User: The target is the organic hydroperoxide resistance transcriptional regulator from Bacteroidota: MKAEKILTEQDRYNLLTGNVPLLFNRFLVQQFKLNNINLTREQWSVLVPLWKQQGCSQQAIVDFTHRDKPSITRLIDQLEKEGYVERRSHPTDRRQNLIYLTNKGKEIEEKVMYIVNNVTERATRGLSENQIMEIKNFFQHIQNNIQNEMV

The starting design is a 94-residue minibinder: GAAELSSRAADLTAELALSPDFQRAAAAGTEEGRRRQEELQAELADRVEERALEERGENPEEIGSSFRGTALAISMFLHNYANGFPMLDYMINN

Backbone model:
Amino acid sequence: MKAEKILTEQDRYNLLTGNVPLLFNRFLVQQFKLNNINLTREQWSVLVPLWKQQGCSQQAIVDFTHRDKPSITRLIDQLEKEGYVERRSHPTDRRQNLIYLTNKGKEIEEKVMYIVNNVTERATRGLSENQIMEIKNFFQHIQNNIQNEMV
Amino acid sequence: GAAELSSRAADLTAELALSPDFQRAAAAGTEEGRRRQEELQAELADRVEERALEERGENPEEIGSSFRGTALAISMFLHNYANGFPMLDYMINN
């Protein structure tokens, strides 16, 4: 019987528990705190689509984040309470609410993205450009397959 | 070869991400959902490993090294997909 495995016990632990991605997210949150940014990863995920396009409907944020609607509503409420976003009625359809960044929400983008870039660069230290490109191509391949199915 | 293994693994990862079982587990936000997600990811890793063992004959060190990188990438993709996309979009564009 061939007993050889490619994955070590540590590799399987990492895959089963998500240890590596969890460690990366903890590092990111630690760096936010060190820079006086009190955003959770979930809150950051809501801000990203708004930084790309002002005036998003709540449903557009739900679609972008792939989170359930009650969770997105709660996160928007938290961000509104903290002064990062505000709800406005849609200018031509009163039944729709649009979510807008406040000045505080706009200003924090630069700080957050600087930290995210720095964390990512530090976490990938020692990887060659080819290794980083292979990971990016892998992710892009998967994302393309998913997007093609969503029509 | 290593490129073919990576391409096949990416197809399987996309299939898992789109599957009803994975999407229900990821959306649940519970400890049980998290455990189910981890089970499905482990099953995927097993399938890709079986393929890597079948294909390693000509270049076993290259296949082994490529598969370890692929396994990590699978875990990172699915974790970020399950928890909303912003880190994943950033990682692709960085």

Where does it sit?

Advisor: Binder helices 1 and 4 cover a largely nonpolar target helix bearing Phe138, Phe139, Ile142 and Ile146. Helix 3 follows the target's N-terminal stretch, and helix 5 reaches target Trp44 and Val116. All structures and outcomes here come from computation, not measurement.

User: After changing binder Ala45 to Leu, does it bind more or less avidly?

Advisor: Far more avidly, by prediction. Ala45, in helix 3, has no consistent partner, whereas leucine reaches target Leu7, probably burying more nonpolar surface. Binder Gln41 and His79 also pick up target Leu16. This mutant becomes the parent, the best design so far and the base for further edits.

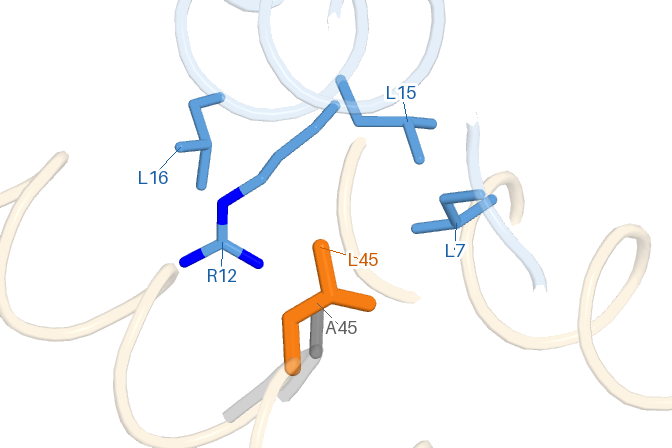
Ala45 to Leu, with the old side chain gray, the new one orange, and target Leu7, Arg12, Leu15 and Leu16 blue. These views use one predicted model apiece and draw its polar contacts as dashes; the discussion ignores those that don't recur across predictions.

User: Gain, loss or no change from Thr13 to Tyr?

Advisor: A large predicted loss. Thr13, in helix 1, rests against target Ile142, and the mutant cannot be placed reliably on the target. The ring may be too bulky for this spot.

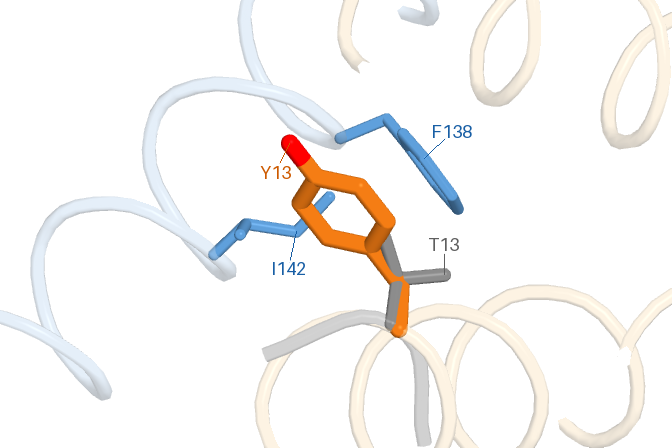
Thr13 to Tyr, overlaid on the parent's pose beside target Phe138 and Ile142.

User: My colleague thinks the Arg34 to Lys mutant binds more poorly than the parent. Is that true?

Advisor: No, predicted binding is comparable. Neither side chain at this helix 3 position consistently reaches the target, and the parent stays.

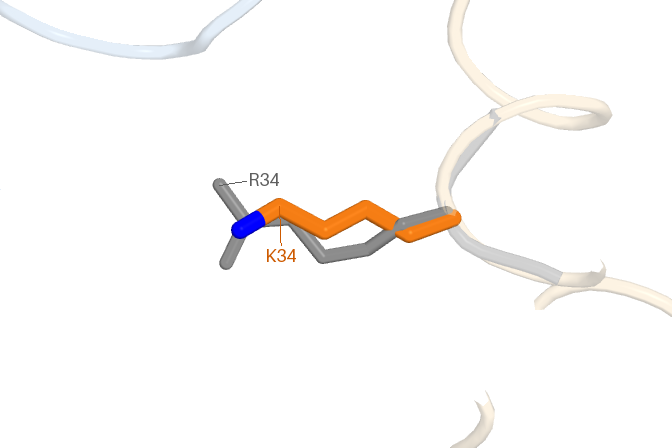
Arg34 to Lys, with the parent overlaid on the new pose and no target residue near enough to draw.

User: What does Ala42 to Tyr do to affinity?

Advisor: It reduces predicted affinity. Ala42, in helix 3, touches target Leu16. Tyrosine adds target Arg12, while binder Arg68 loses its hydrogen bond to the backbone of target Ile6. These contacts do not clearly explain the loss.

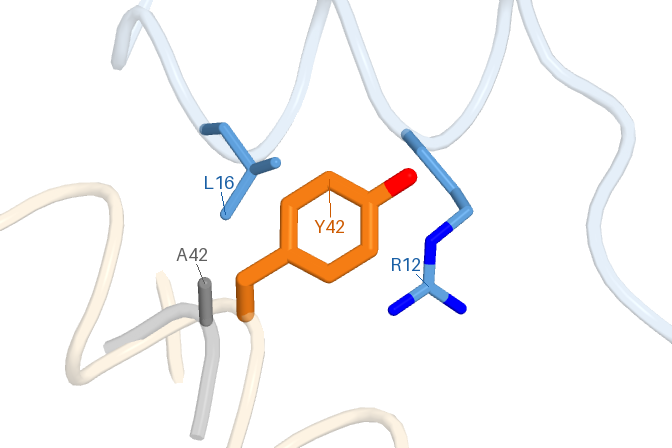
Ala42 to Tyr beside target Arg12 and Leu16.

User: After Phe85 to Asp, is binding more or less avid?

Advisor: More avid, the prediction suggests. In the loop before helix 5, Phe85 lies against target Asn25 and Arg41. Aspartate instead forms a salt bridge with that arginine, so a negative charge seems to suit this polar patch better than a ring. Binder Met87 also regains target Trp44. The parent now carries Leu45 and Asp85.

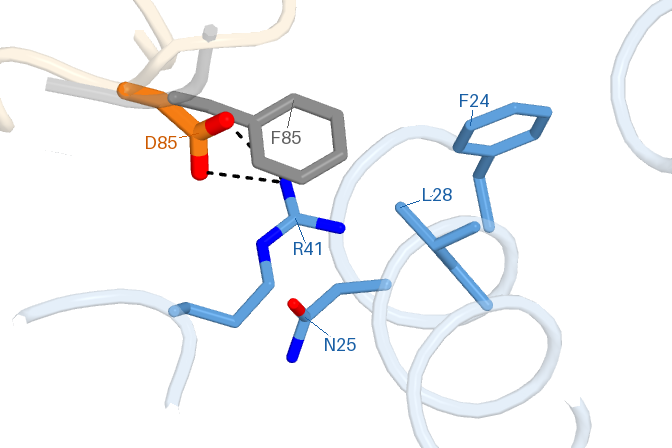
Phe85 to Asp among target Phe24, Asn25, Leu28 and Arg41.

User: Is Phe77 to Met a gain, a loss or neither?

Advisor: A large computed loss. Phe77, in helix 4, nestles among target Phe139, Ile142 and Ile146. With methionine, no dependable arrangement emerges, perhaps because a slim, flexible chain cannot replace the ring's broad surface.

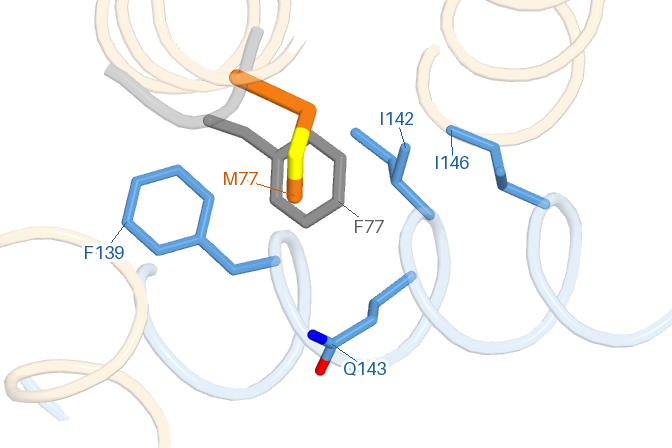
Phe77 to Met with target Phe139, Ile142, Gln143 and Ile146.

User: Does Gln41 to Arg with Asp85 to Leu weaken binding, as my colleague suspects?

Advisor: Yes, predicted binding is far weaker. The new arginine in helix 3 keeps glutamine's contact with target Leu16 and adds a hydrogen bond to its backbone. Leu85 only grazes the target's Arg41, giving up the salt bridge. That is a plausible cause, but neither edit is tested alone.

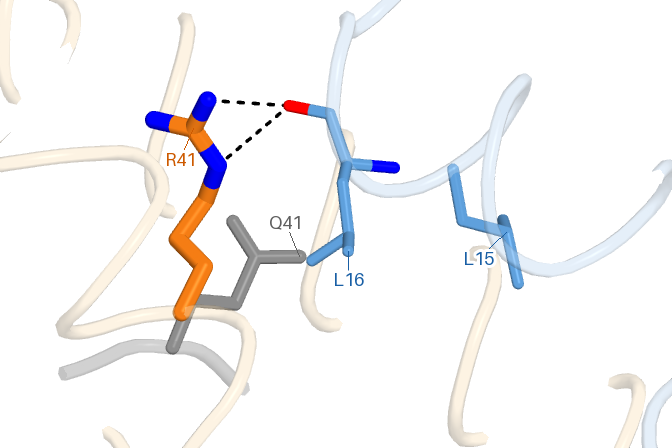
Gln41 to Arg beside target Leu15 and Leu16.

User: What do Ala82 to Tyr and Asn83 to Ser together do to affinity?

Advisor: They lower predicted affinity. At the end of helix 4, Ala82 skims target His66, and Asn83 skims target Thr65 and Arg67. Tyrosine finds no lasting partner, while serine's backbone hydrogen-bonds to Arg67. Elsewhere, binder Glu49 loses its salt bridge to target Lys5, and binder His79 leaves target Pro21. The edits' effects cannot be separated.

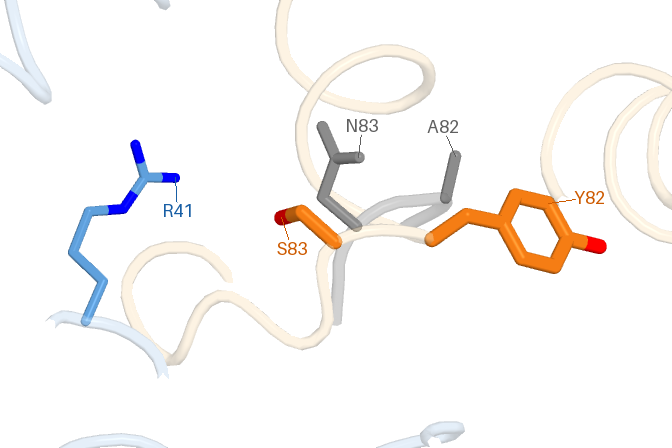
Ala82 to Tyr and Asn83 to Ser with target Arg41.

User: With Glu49 to Leu and Arg56 to Met, does the binder hold on more or less avidly?

Advisor: Less avidly, as modelled. Both sit in helix 3. Glu49 forms a salt bridge with target Lys5 and hydrogen-bonds to the backbone of Ile6 and Leu7. Leucine's side chain can do neither, and lies against target Met1, Lys2, Ala3 and Ile6. Position 56 has no stable contact either way, so the lost polar bonds are the likelier cause, though unproven.

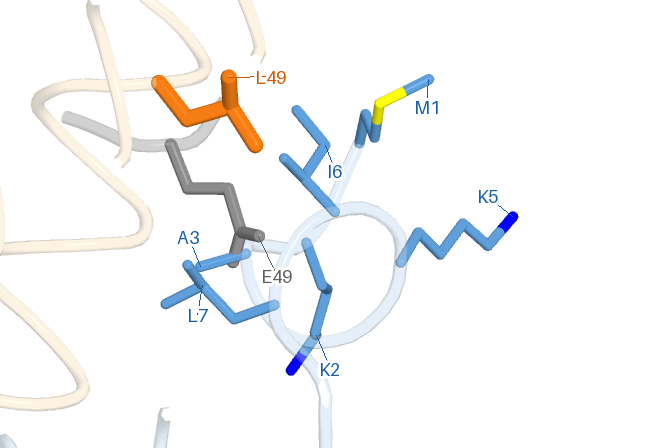
Glu49 to Leu with target Met1, Lys2, Ala3, Lys5, Ile6 and Leu7.

User: Gain, loss or no change from Gly64 to Glu plus Asn80 to Leu?

Advisor: A predicted gain. In helix 4, Gly64 hardly reaches target Ile6, whereas glutamate rests against it. Asn80 only brushes target Pro21, whereas leucine meets target Phe139, a natural partner for a nonpolar chain. Either edit or both may be responsible, and both join the parent.

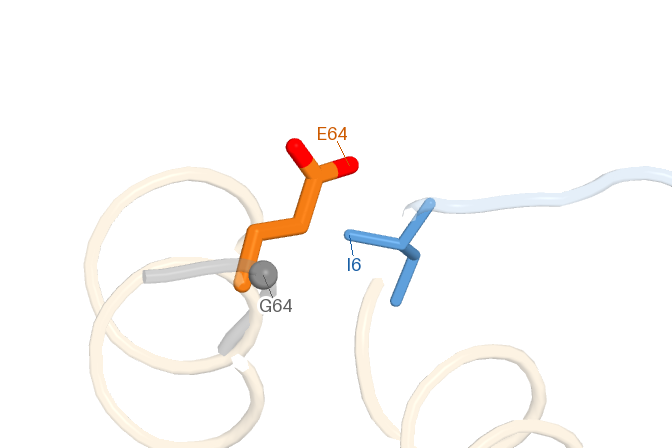
Gly64 to Glu beside target Ile6.

User: My colleague expects the Asn83 to Tyr mutant to bind more poorly than this parent. Do you agree?

Advisor: No, computed binding is similar. Both residues hydrogen-bond to target Arg67 through their backbone, which needs no particular side chain. Tyrosine adds a hydrogen bond to target Glu42 without evident benefit, so Asn83 stays.

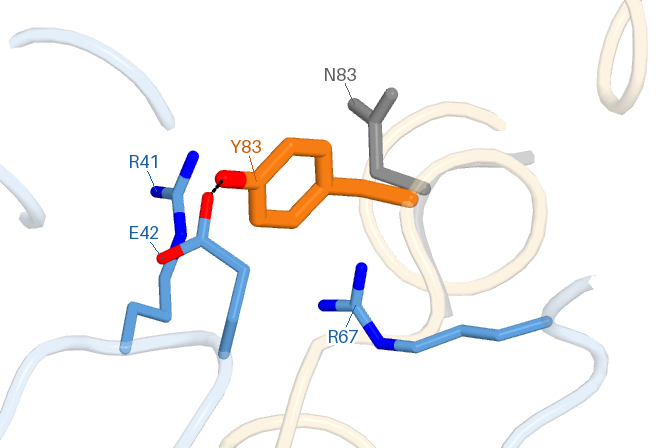
Asn83 to Tyr with target Arg41, Glu42 and Arg67.

User: How does Ser6 to Thr affect affinity?

Advisor: It leaves predicted affinity about the same. In helix 1, threonine's extra methyl group firms up a glancing contact with target Phe138, apparently too little to matter. The parent keeps serine.

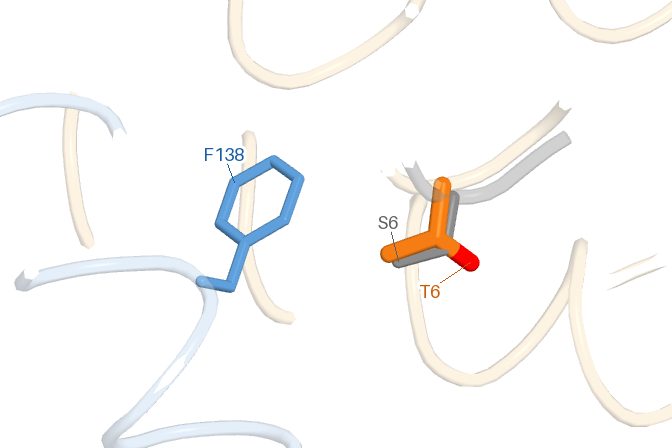
Ser6 to Thr beside target Phe138.

User: On the current parent, does Phe77 to Met make binding more or less avid?

Advisor: Less avid, by prediction. This time the mutant can be placed. Methionine keeps target Phe139 and Ile142 but misses Ile146, and binder Met76 and Leu80 both lose target Phe139. The ring may support its neighbours' packing as well as its own.

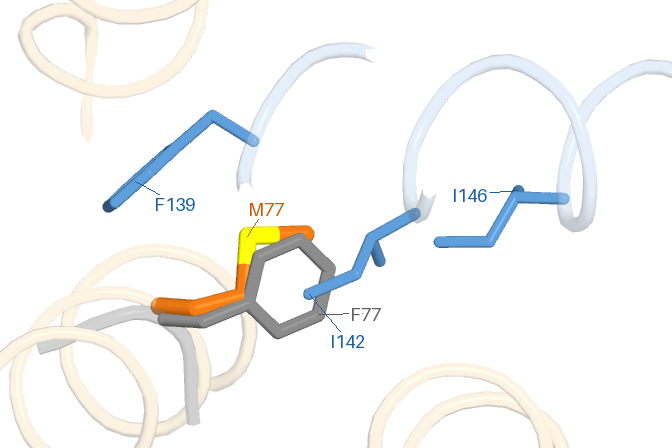
Phe77 to Met with target Phe139, Ile142 and Ile146.

User: Gain, loss or no change from Glu64 to Arg?

Advisor: Essentially no predicted change. Arginine keeps the contact with target Ile6 and forms a salt bridge with target Glu4, but binder Arg56 loses its own bridge to Glu4. The exchange may cancel out, and Glu64 stays.

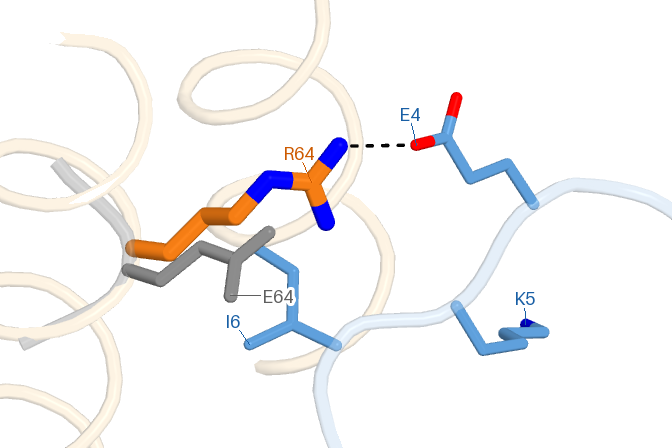
Glu64 to Arg with target Glu4, Lys5 and Ile6.

User: Is the Glu64 to Leu mutant a poorer binder than the parent, as my colleague thinks?

Advisor: No, expected binding is comparable, so the parent stands. Leucine also rests on target Ile6. Since negative, positive and nonpolar side chains fare alike, charge seems unimportant here.

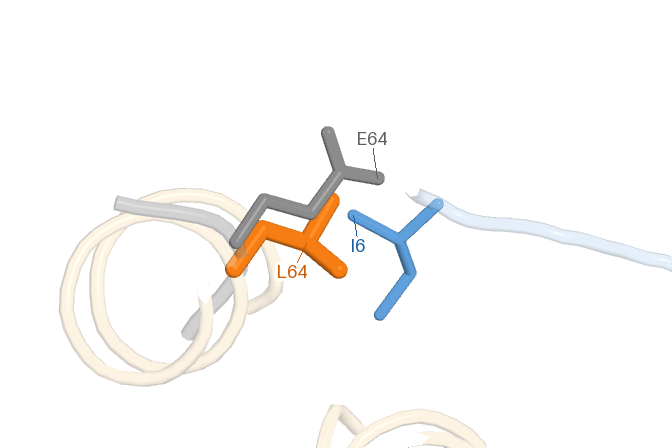
Glu64 to Leu beside target Ile6.

User: What happens to affinity with Leu18 to Ile and Pro86 to Ser?

Advisor: It is predicted to fall. In helix 1, isoleucine keeps leucine's contacts with target Ile146 and Glu149. Pro86, at the start of helix 5, sits against target Arg41, Trp44 and Ser45. Serine hydrogen-bonds to Ser45 and touches target Val48, but leaves Arg41 and Trp44. Losing proline's rigid ring may be the cost, although the paired edit prevents a firm assignment.

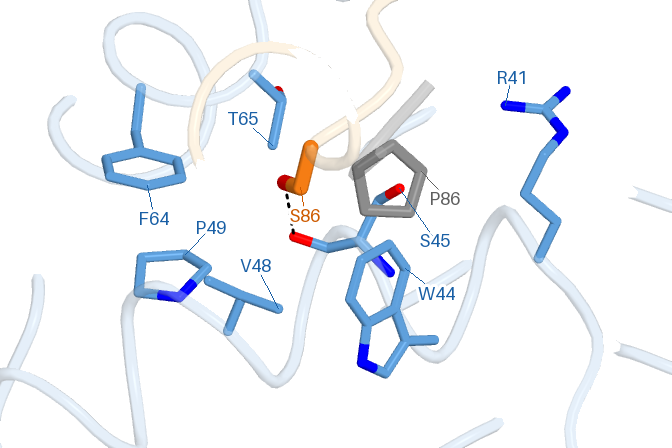
Pro86 to Ser with target residues including Arg41, Trp44, Ser45 and Val48.

User: Which design is best overall?

Advisor: The one combining Ala45 to Leu, Phe85 to Asp, Gly64 to Glu and Asn80 to Leu. Its interface is confidently modelled, and its predicted binding is far better than the starting design's: GAAELSSRAADLTAELALSPDFQRAAAAGTEEGRRRQEELQAELLDRVEERALEERGENPEEIESSFRGTALAISMFLHLYANGDPMLDYMINN

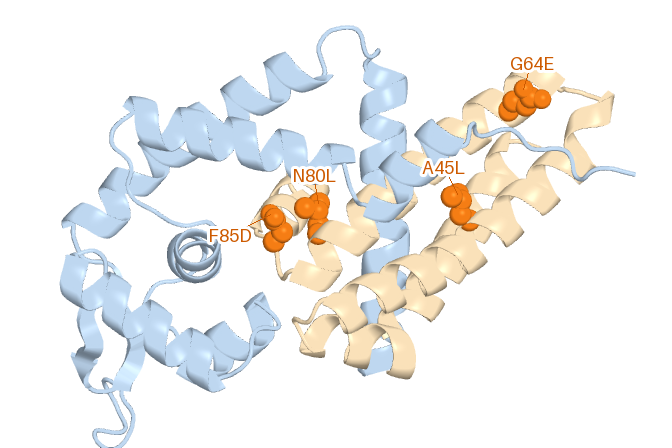
The final complex, with the target pale blue, the binder pale orange, and side chains that differ from the start as orange spheres.

User: What does this target want from a binder?

Advisor: The predictions favor nonpolar side chains that fit its nonpolar surfaces, above all binder Phe77 against target Phe139, Ile142 and Ile146, and binder Leu45 against target Leu7. They favor aspartate at binder position 85, facing target Arg41. Paired edits give less certain support to binder Glu49 for bonding to the target's N-terminal stretch, and to Leu80 and Pro86 for packing. Binder position 64 accepts varied side chains that reach target Ile6.

They disfavor tyrosine in place of the binder's small Thr13 or Ala42, methionine in place of Phe77, and probably leucine in place of the acids at 49 and 85. An added contact alone does not ensure better predicted binding.